# Designing a minibinder for the ribonuclease P protein

The target is the protein component of ribonuclease P from Oscillospiraceae.

Target sequence: MLFTVALKDNKAFNRCFKTGNYCSCSMVTAYFTQNGTAQSRVGISVSKKVGNAVARNRAKRIIRAAYRLHESSFPIGCDIVFVAREDINGKKEQDISAFIEKRLLPVLAEPEAFKRRSGNKRRKKTDKGGKFAKPKKSADKQ

Starting binder: SRLIEELAEALRERLEHLKEQARSGEASKEVVRYTFAWPRNLAEMVRKNDEEGYRRLMAIIEKYERLIQ

Computed backbone of the complex, before any changes:
Amino acid sequence: MLFTVALKDNKAFNRCFKTGNYCSCSMVTAYFTQNGTAQSRVGISVSKKVGNAVARNRAKRIIRAAYRLHESSFPIGCDIVFVAREDINGKKEQDISAFIEKRLLPVLAEPEAFKRRSGNKRRKKTDKGGKFAKPKKSADKQ
Amino acid sequence: SRLIEELAEALRERLEHLKEQARSGEASKEVVRYTFAWPRNLAEMVRKNDEEGYRRLMAIIEKYERLIQ
């Protein structure tokens, strides 16, 4: 990793899941939120449905490799968590790279990428959206 | 401010690496286009509270747009 450090603590993962926006395909979901700093962080979580340790480690490896390929194109000060889903079995780094290039990066390029996730109720109104300007917030499902 | 300096340095590092990827053919034109979009969005967010910070970030963005053309 050139610019990104590992997301290490459960609190940071949970914050991404609960307050971040997301972009998904059958193989993987990417949750993302601003962290209020200039340091970008990336975490990888693997669904239990992916399988045993060999399958889970492979999922982590191909996601990490695809992220590295596009690392300079990801926003500064962003926490991103990738969650590997069962359909990642049988997929290659190239498939994850295509998801990043064709779907995730365009979403991250939108002016509203880090505004609160649509959804619901009072938590939508507590505002953790833009840490550099205007706050926004949303609740999440996992 | 200190945050703006850190953002500017981080942005410069990213765009310098993108320049190398574009010159080597490793970055597609569409990836390059997206990589210039989010920095502008960041600069506009900064602008709401720090016009000088906005101008500093935009200067970096515009410099690298010219270098990568």

Every structure and outcome here is computed, and none has been measured.

## Leucine 7 to tyrosine, leucine 11 to methionine

What happens when two leucines in the binder's first helix change?

Result: Predicted binding is essentially unchanged, so the starting design remains the current lead. Tyr7 keeps the leucine's contacts with target Ala38 and Ile76 but loses target Phe132. Met11, like its predecessor, only grazes target Ile76.

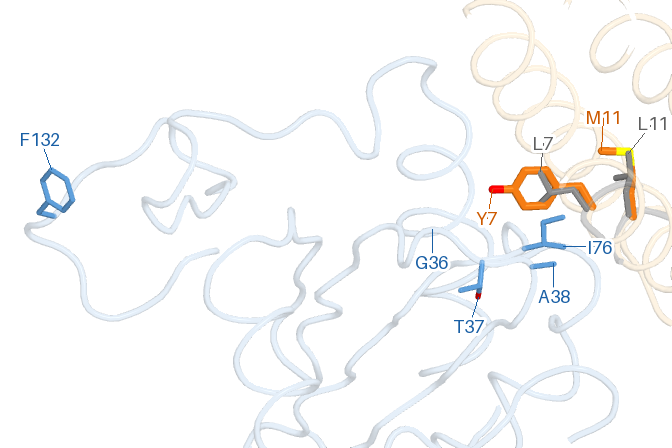
Leucine 7 to tyrosine and leucine 11 to methionine near target Ala38, Ile76 and Phe132, with old side chains gray, new ones orange and target residues blue. Dashes in these pictures mark polar contacts in a single prediction; some don't hold up in repeat predictions, and the text doesn't count them.

## Arginine 14 to methionine, asparagine 49 to glutamine

How does a mutant with one substitution in each helix fare?

Result: It is predicted to impair binding severely. Met14 still lies against target Phe3, Ser72 and Ile76, but cannot make arginine's hydrogen bonds to target Ser40 and the Phe74 backbone. That loss is the likelier cause, since Gln49 gives up only glancing contacts.

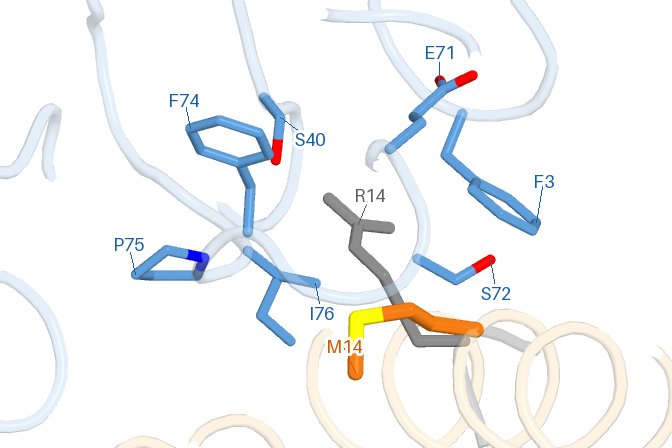
Arginine 14 to methionine among target Phe3, Ser40, Ser72, Phe74 and Ile76.

## Glutamate 6 to tyrosine, lysine 48 to arginine

What follows from a ring early in the first helix and a different positive group late in the second?

Result: The mutant is inferior by the score. Tyr6 settles against target Ala38, but Arg48 trades lysine's contact with target Ala133 for a spot near target Lys141, where like charges may repel. Binder His17 and Gln21 also lose hold of target Ser72.

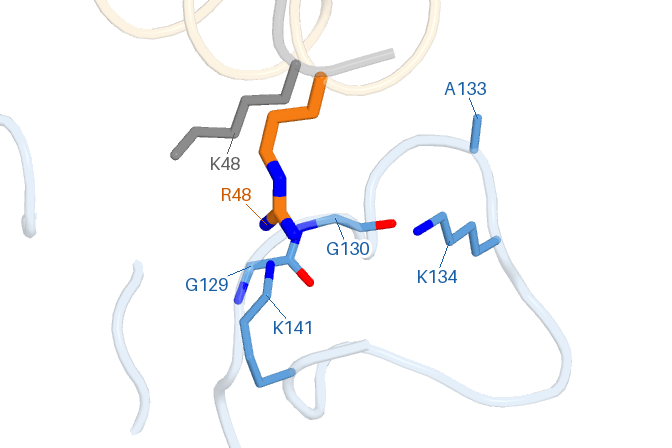
Lysine 48 to arginine near target Ala133 and Lys141.

## Leucine 7 to tyrosine, aspartate 50 to serine

How does Tyr7 do alongside a loop substitution?

Result: The pair is predicted to improve binding and becomes the current lead. Tyr7 again meets target Ala38 and Ile76, while position 50 has no lasting target contact before or after. The contacts do not explain the gain.

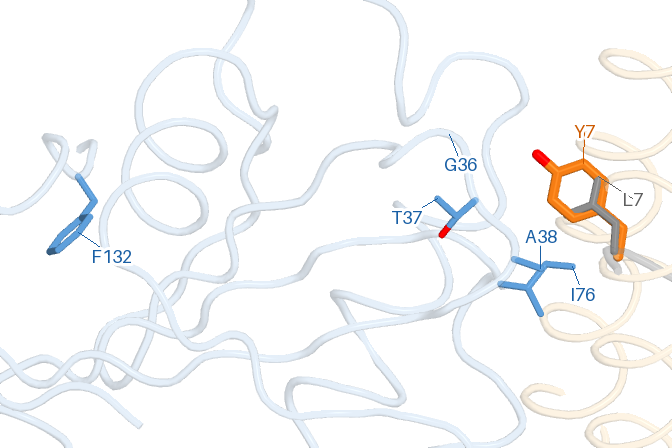
Leucine 7 to tyrosine near target Ala38, Ile76 and Phe132.

## Alanine 8 to leucine, glutamate 13 to methionine

What does a more hydrophobic first helix do?

Result: This mutant is superior by the score, and both substitutions carry forward. Position 8 stays clear of the target. Met13 replaces glutamate against target Phe3, a ring that may suit a nonpolar neighbor, though neither substitution is tested alone.

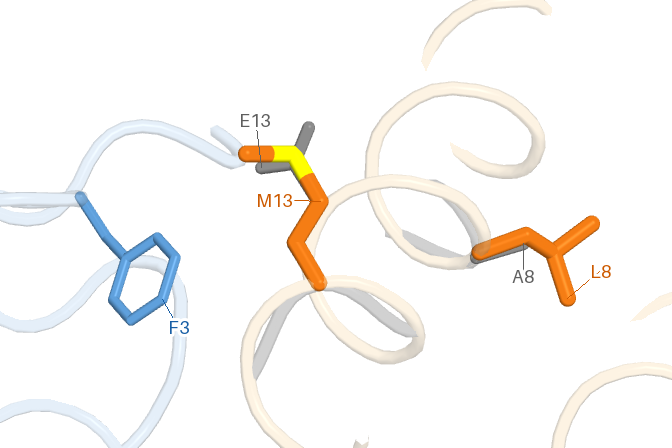
Glutamate 13 to methionine and alanine 8 to leucine, with target Phe3.

## Arginine 14 to methionine, valine 31 to leucine

What if Met14 comes with a longer side chain in the second helix?

Result: Predicted binding is greatly impaired. Met14 again preserves the packing but drops the hydrogen bond to target Ser40. Leu31 only brushes target Glu101 and Leu105, where valine sat snugly, and binder Tyr34 slips off that leucine. Both sites may contribute.

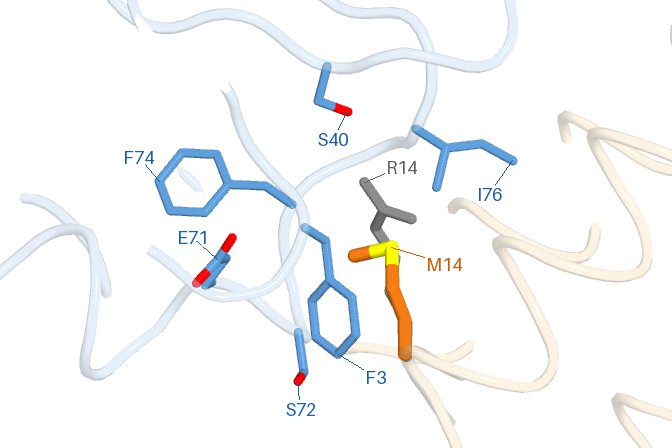
Arginine 14 to methionine near target Phe3, Ser40, Ser72 and Ile76.

## Arginine 14 to tryptophan, tryptophan 38 to phenylalanine

What comes of a new aromatic side chain in each helix?

Result: The mutant is far inferior by the score, with no reliable placement on the target. Binder Trp38 had covered target Ser73 through Ile76 and hydrogen-bonded to the Ser73 backbone. Phenylalanine lacks the ring NH for that bond, but Arg14 is gone too, so the effects cannot be separated.

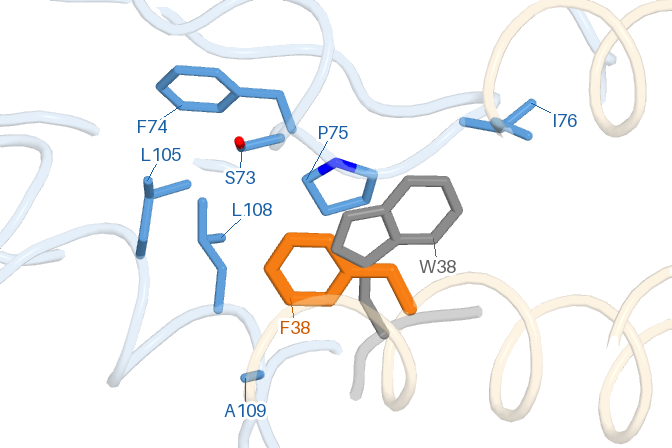
Tryptophan 38 to phenylalanine beside target Ser73, Phe74, Pro75 and Ile76.

## Arginine 14 to phenylalanine, serine 28 to arginine

What if the first helix gives up an arginine and the following loop gains one?

Result: A large impairment of binding is predicted, and the model cannot settle on a complex. Binder Ser28 had hydrogen-bonded to target Glu101. Arginine could in principle pair with that acid, but nothing suggests it makes up for losing Arg14.

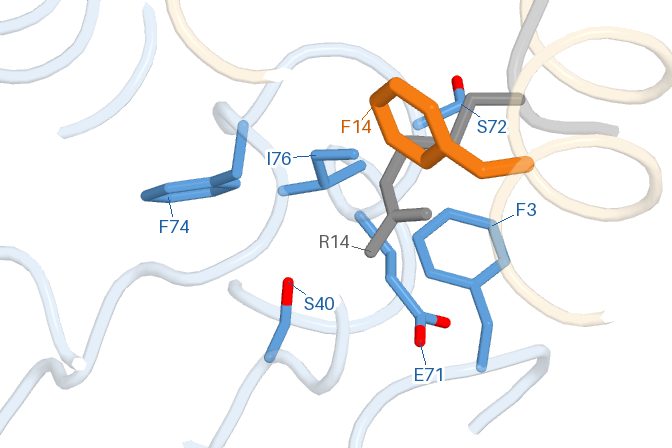
Arginine 14 to phenylalanine near target Phe3, Ser40, Ser72 and Ile76.

## Alanine 10 to proline, tyrosine 34 to tryptophan

How do a proline in the first helix and a larger ring in the second compare with the current lead?

Result: Together they are predicted to impair binding. Pro10 still touches target Ile76, and Trp34 still covers target Leu105, Pro106 and Ala109. Contacts fray elsewhere, including binder Asn41's hydrogen bond to the target Glu110 backbone. Proline may distort the helix, or the larger ring may shift the binder.

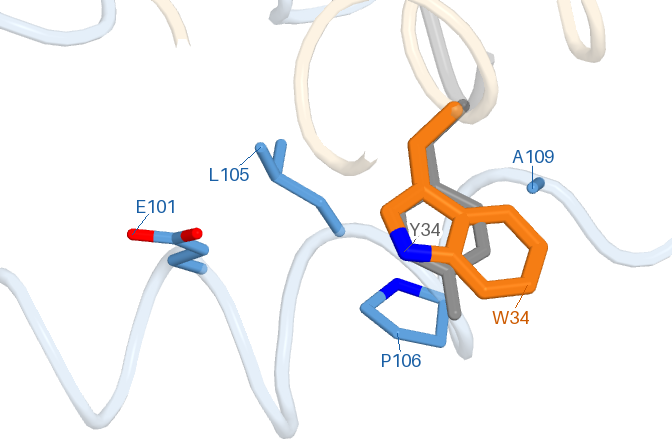
Tyrosine 34 to tryptophan beside target Leu105, Pro106 and Ala109.

## Arginine 14 to phenylalanine, tyrosine 34 to asparagine

What happens when the first helix gains a ring and the second loses one?

Result: By the score, this mutant is far inferior, and its position on the target is uncertain. Phe14 has no side-chain hydrogen bond donor, and small, polar Asn34 seems ill suited to the nonpolar patch that tyrosine covered. Either could matter.

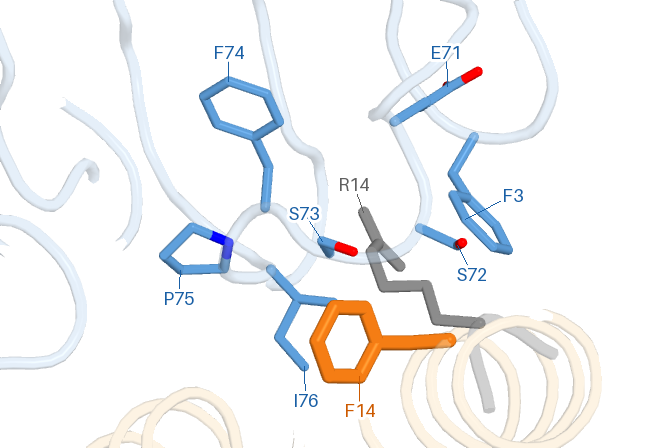
Arginine 14 to phenylalanine near target Phe3, Ser72, Phe74 and Ile76.

## Leucine 3 to methionine, glutamine 21 to tyrosine

What do substitutions toward both ends of the first helix bring?

Result: They are predicted to impair binding sharply. Met3 leaves target Thr37 and merely skims Gly36. Tyr21 rests against target Leu69, where glutamine had hydrogen-bonded to the backbone. Both ends of the helix may be less well seated, even though binder Arg14 gains a bond to the target Phe74 backbone.

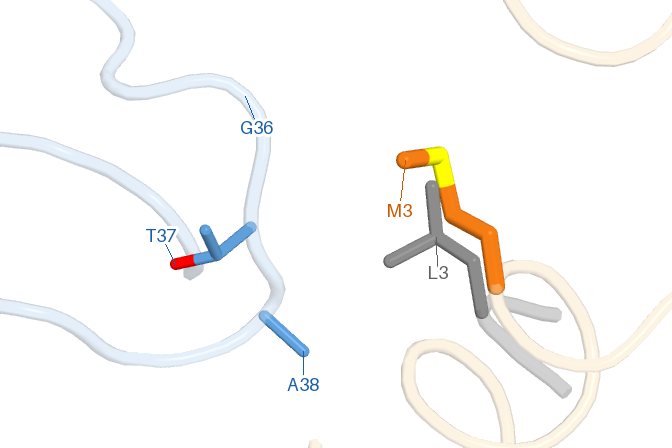
Leucine 3 to methionine near target Gly36, Thr37 and Ala38.

## Leucine 18 to valine, proline 39 to alanine

What about a smaller residue in each helix?

Result: The mutant is predicted to improve binding and takes over as the current lead. Val18 nestles against target Ser72, which leucine hardly reached. Binder Arg14 gains the bond to the target Phe74 backbone, while binder Thr35 releases target Ser73. Ala39 makes no steady target contact, but replacing proline may give a more regular helix beside binder Trp38.

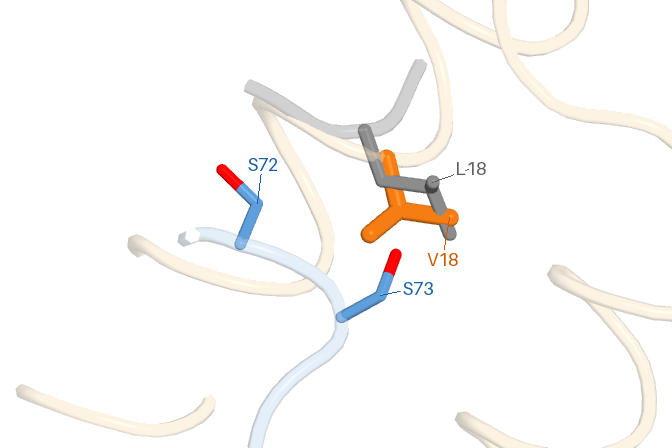
Leucine 18 to valine beside target Ser72 and Ser73.

## Leucine 3 to lysine, alanine 37 to tryptophan

How does the binder respond to charge near its start and bulk in its second helix?

Result: It is far inferior by the score. Lys3 swaps leucine's contact with target Thr37 for a hydrogen bond to the target Gly36 backbone. Trp37 touches target Ala109 as alanine did, but its bulk may displace the binder. Although binder Trp38 gains contacts, Arg14, Val18 and Val31 all lose some.

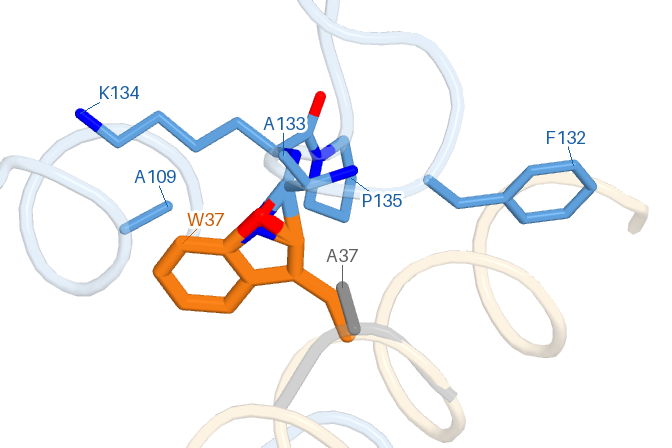
Alanine 37 to tryptophan near target Ala109 and Phe132, with the old binder laid onto the new pose.

## Tyrosine 7 to leucine, methionine 13 to phenylalanine

What if the first helix's ring moves from position 7 to position 13?

Result: The score shows no real difference, and the current lead stays. Leu7 keeps target Ala38 but not Ile76, and Phe13 takes methionine's place against target Phe3. Both positions appear to allow some variety.

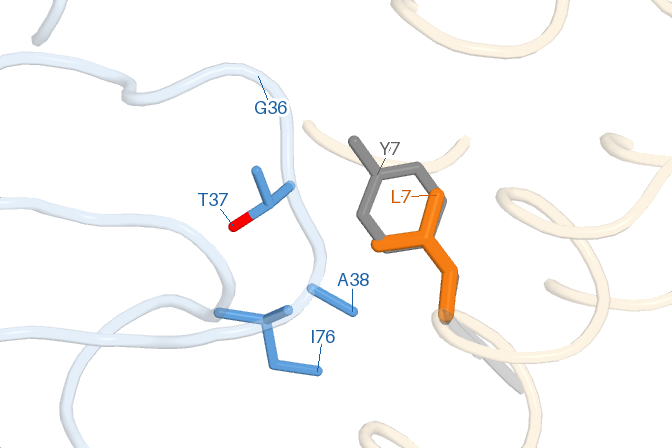
Tyrosine 7 to leucine near target Ala38 and Ile76.

## Tyrosine 7 to arginine, arginine 14 to valine

What if the arginine moves two turns back along the first helix?

Result: Binding is predicted to be heavily impaired, and no dependable complex emerges. Val14 lacks arginine's reach and hydrogen bond donors. Arg7 puts a charge where tyrosine met nonpolar target Ala38 and Ile76, which may add to the cost.

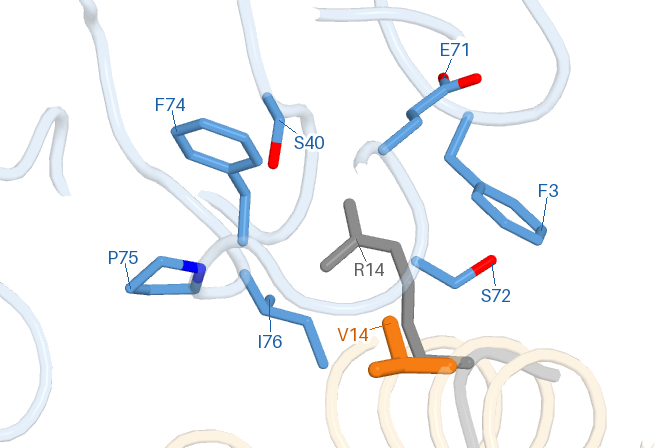
Arginine 14 to valine near target Phe3, Ser40 and Phe74, with the mutant laid onto the earlier design's pose.

## Leucine 11 to glutamate, alanine 37 to proline

What follows from an acid in the first helix and a proline in the second?

Result: The pair is far inferior by the score. Glu11 nearly loses leucine's contact with target Ile76, a poor partner for a charge. Pro37 leaves target Ala109 and may bend the helix. Binder Arg14 also loses its bond to target Ser40.

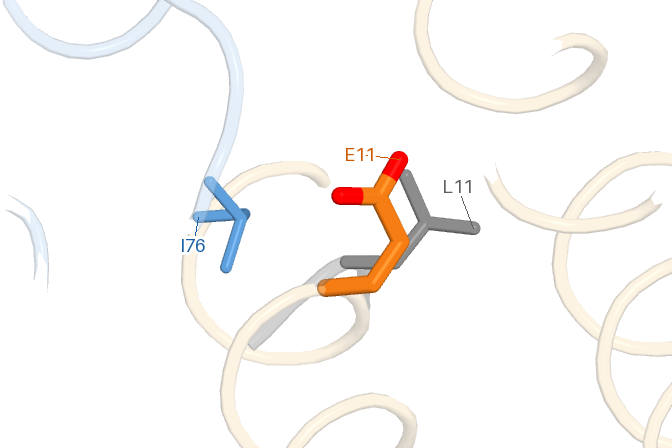
Leucine 11 to glutamate beside target Ile76.

## Methionine 13 to glutamate, valine 18 to leucine

What happens when two first-helix positions return to their starting residues?

Result: Predicted binding stays about level, and the current lead is kept. Glu13 still meets target Phe3. Leu18 eases away from target Ser72, while binder Thr35 regains target Ser73. This hints that the earlier gains owe more to binder Leu8 and Ala39, perhaps through the binder's own fold.

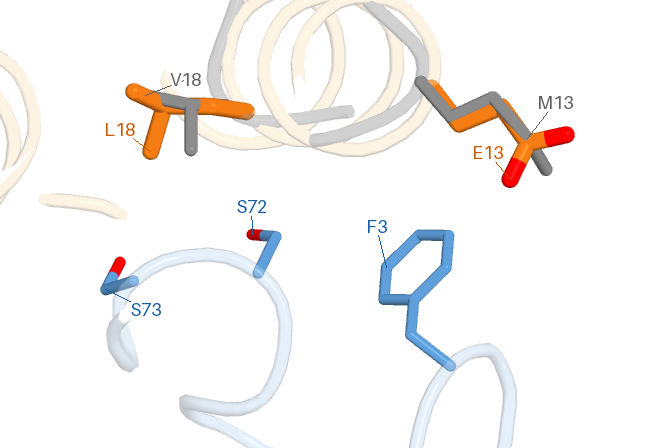
Valine 18 to leucine and methionine 13 to glutamate, with target Phe3, Ser72 and Ser73.

## Tyrosine 7 to phenylalanine, arginine 14 to tryptophan

How does the first helix fare with two different rings?

Result: The mutant is predicted to impair binding drastically and has no trustworthy placement. Phe7 removes only a hydroxyl, at a position that also accepts leucine. The likelier cause is Trp14, whose rigid ring probably cannot reproduce arginine's bonds to target Ser40 and Phe74.

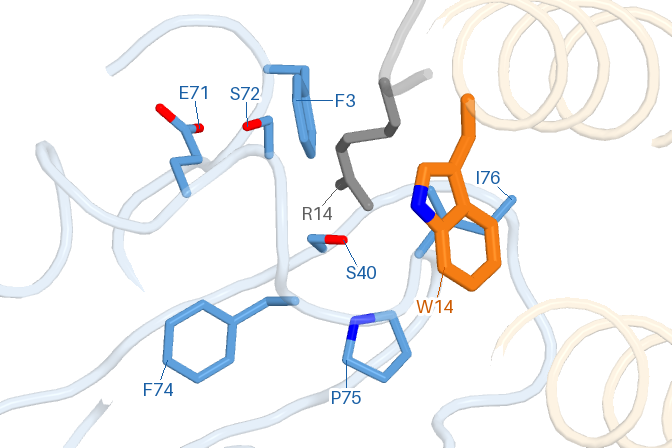
Arginine 14 to tryptophan near target Phe3, Ser40, Phe74 and Ile76.

## The resulting design

The best design overall carries leucine 7 to tyrosine, alanine 8 to leucine, glutamate 13 to methionine, leucine 18 to valine, proline 39 to alanine and aspartate 50 to serine. It is far superior to the start by the score, and its interface is modelled with confidence.

Final binder: SRLIEEYLEALRMRLEHVKEQARSGEASKEVVRYTFAWARNLAEMVRKNSEEGYRRLMAIIEKYERLIQ

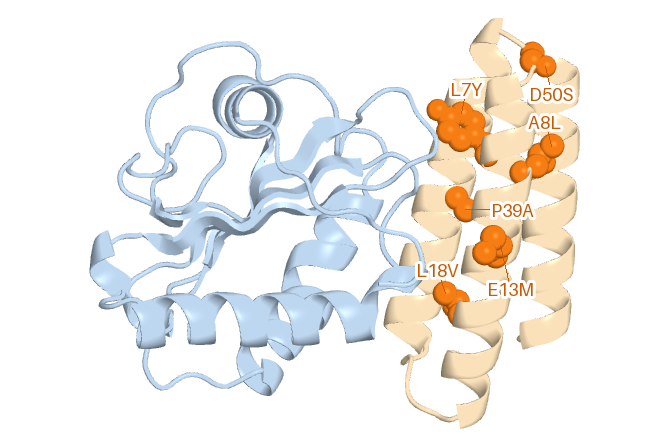
The whole final complex, with the target pale blue, the binder pale orange and side chains that differ from the start as orange spheres.

## What this target wants

Above all, the predictions favor arginine at binder position 14, lying along target Phe3, Ser72 and Ile76 while hydrogen-bonding to Ser40 and the Phe74 backbone. Every mutant that replaces it fares far worse, although each carries a second substitution.

They also favor uncharged cover for target Ile76, supplied by binder Tyr7, Ala10, Leu11, Trp38 and Leu42, and keep binder Leu3 against target Thr37. Binder Tyr34 lies over target Leu105, Pro106 and Ala109, flanked by compact binder Val31 and Ala37. Binder Ser28, Trp38 and Asn41 add hydrogen bonds to target Glu101 and the backbones of target Ser73, Ala109 and Glu110. Binder positions 13 and 18 appear more forgiving.

On the less certain evidence of paired substitutions, the predictions argue against prolines within the helices, charge at binder positions 3, 7 and 11, bulky rings at 21 and 37, and a positive side chain close to target Lys141.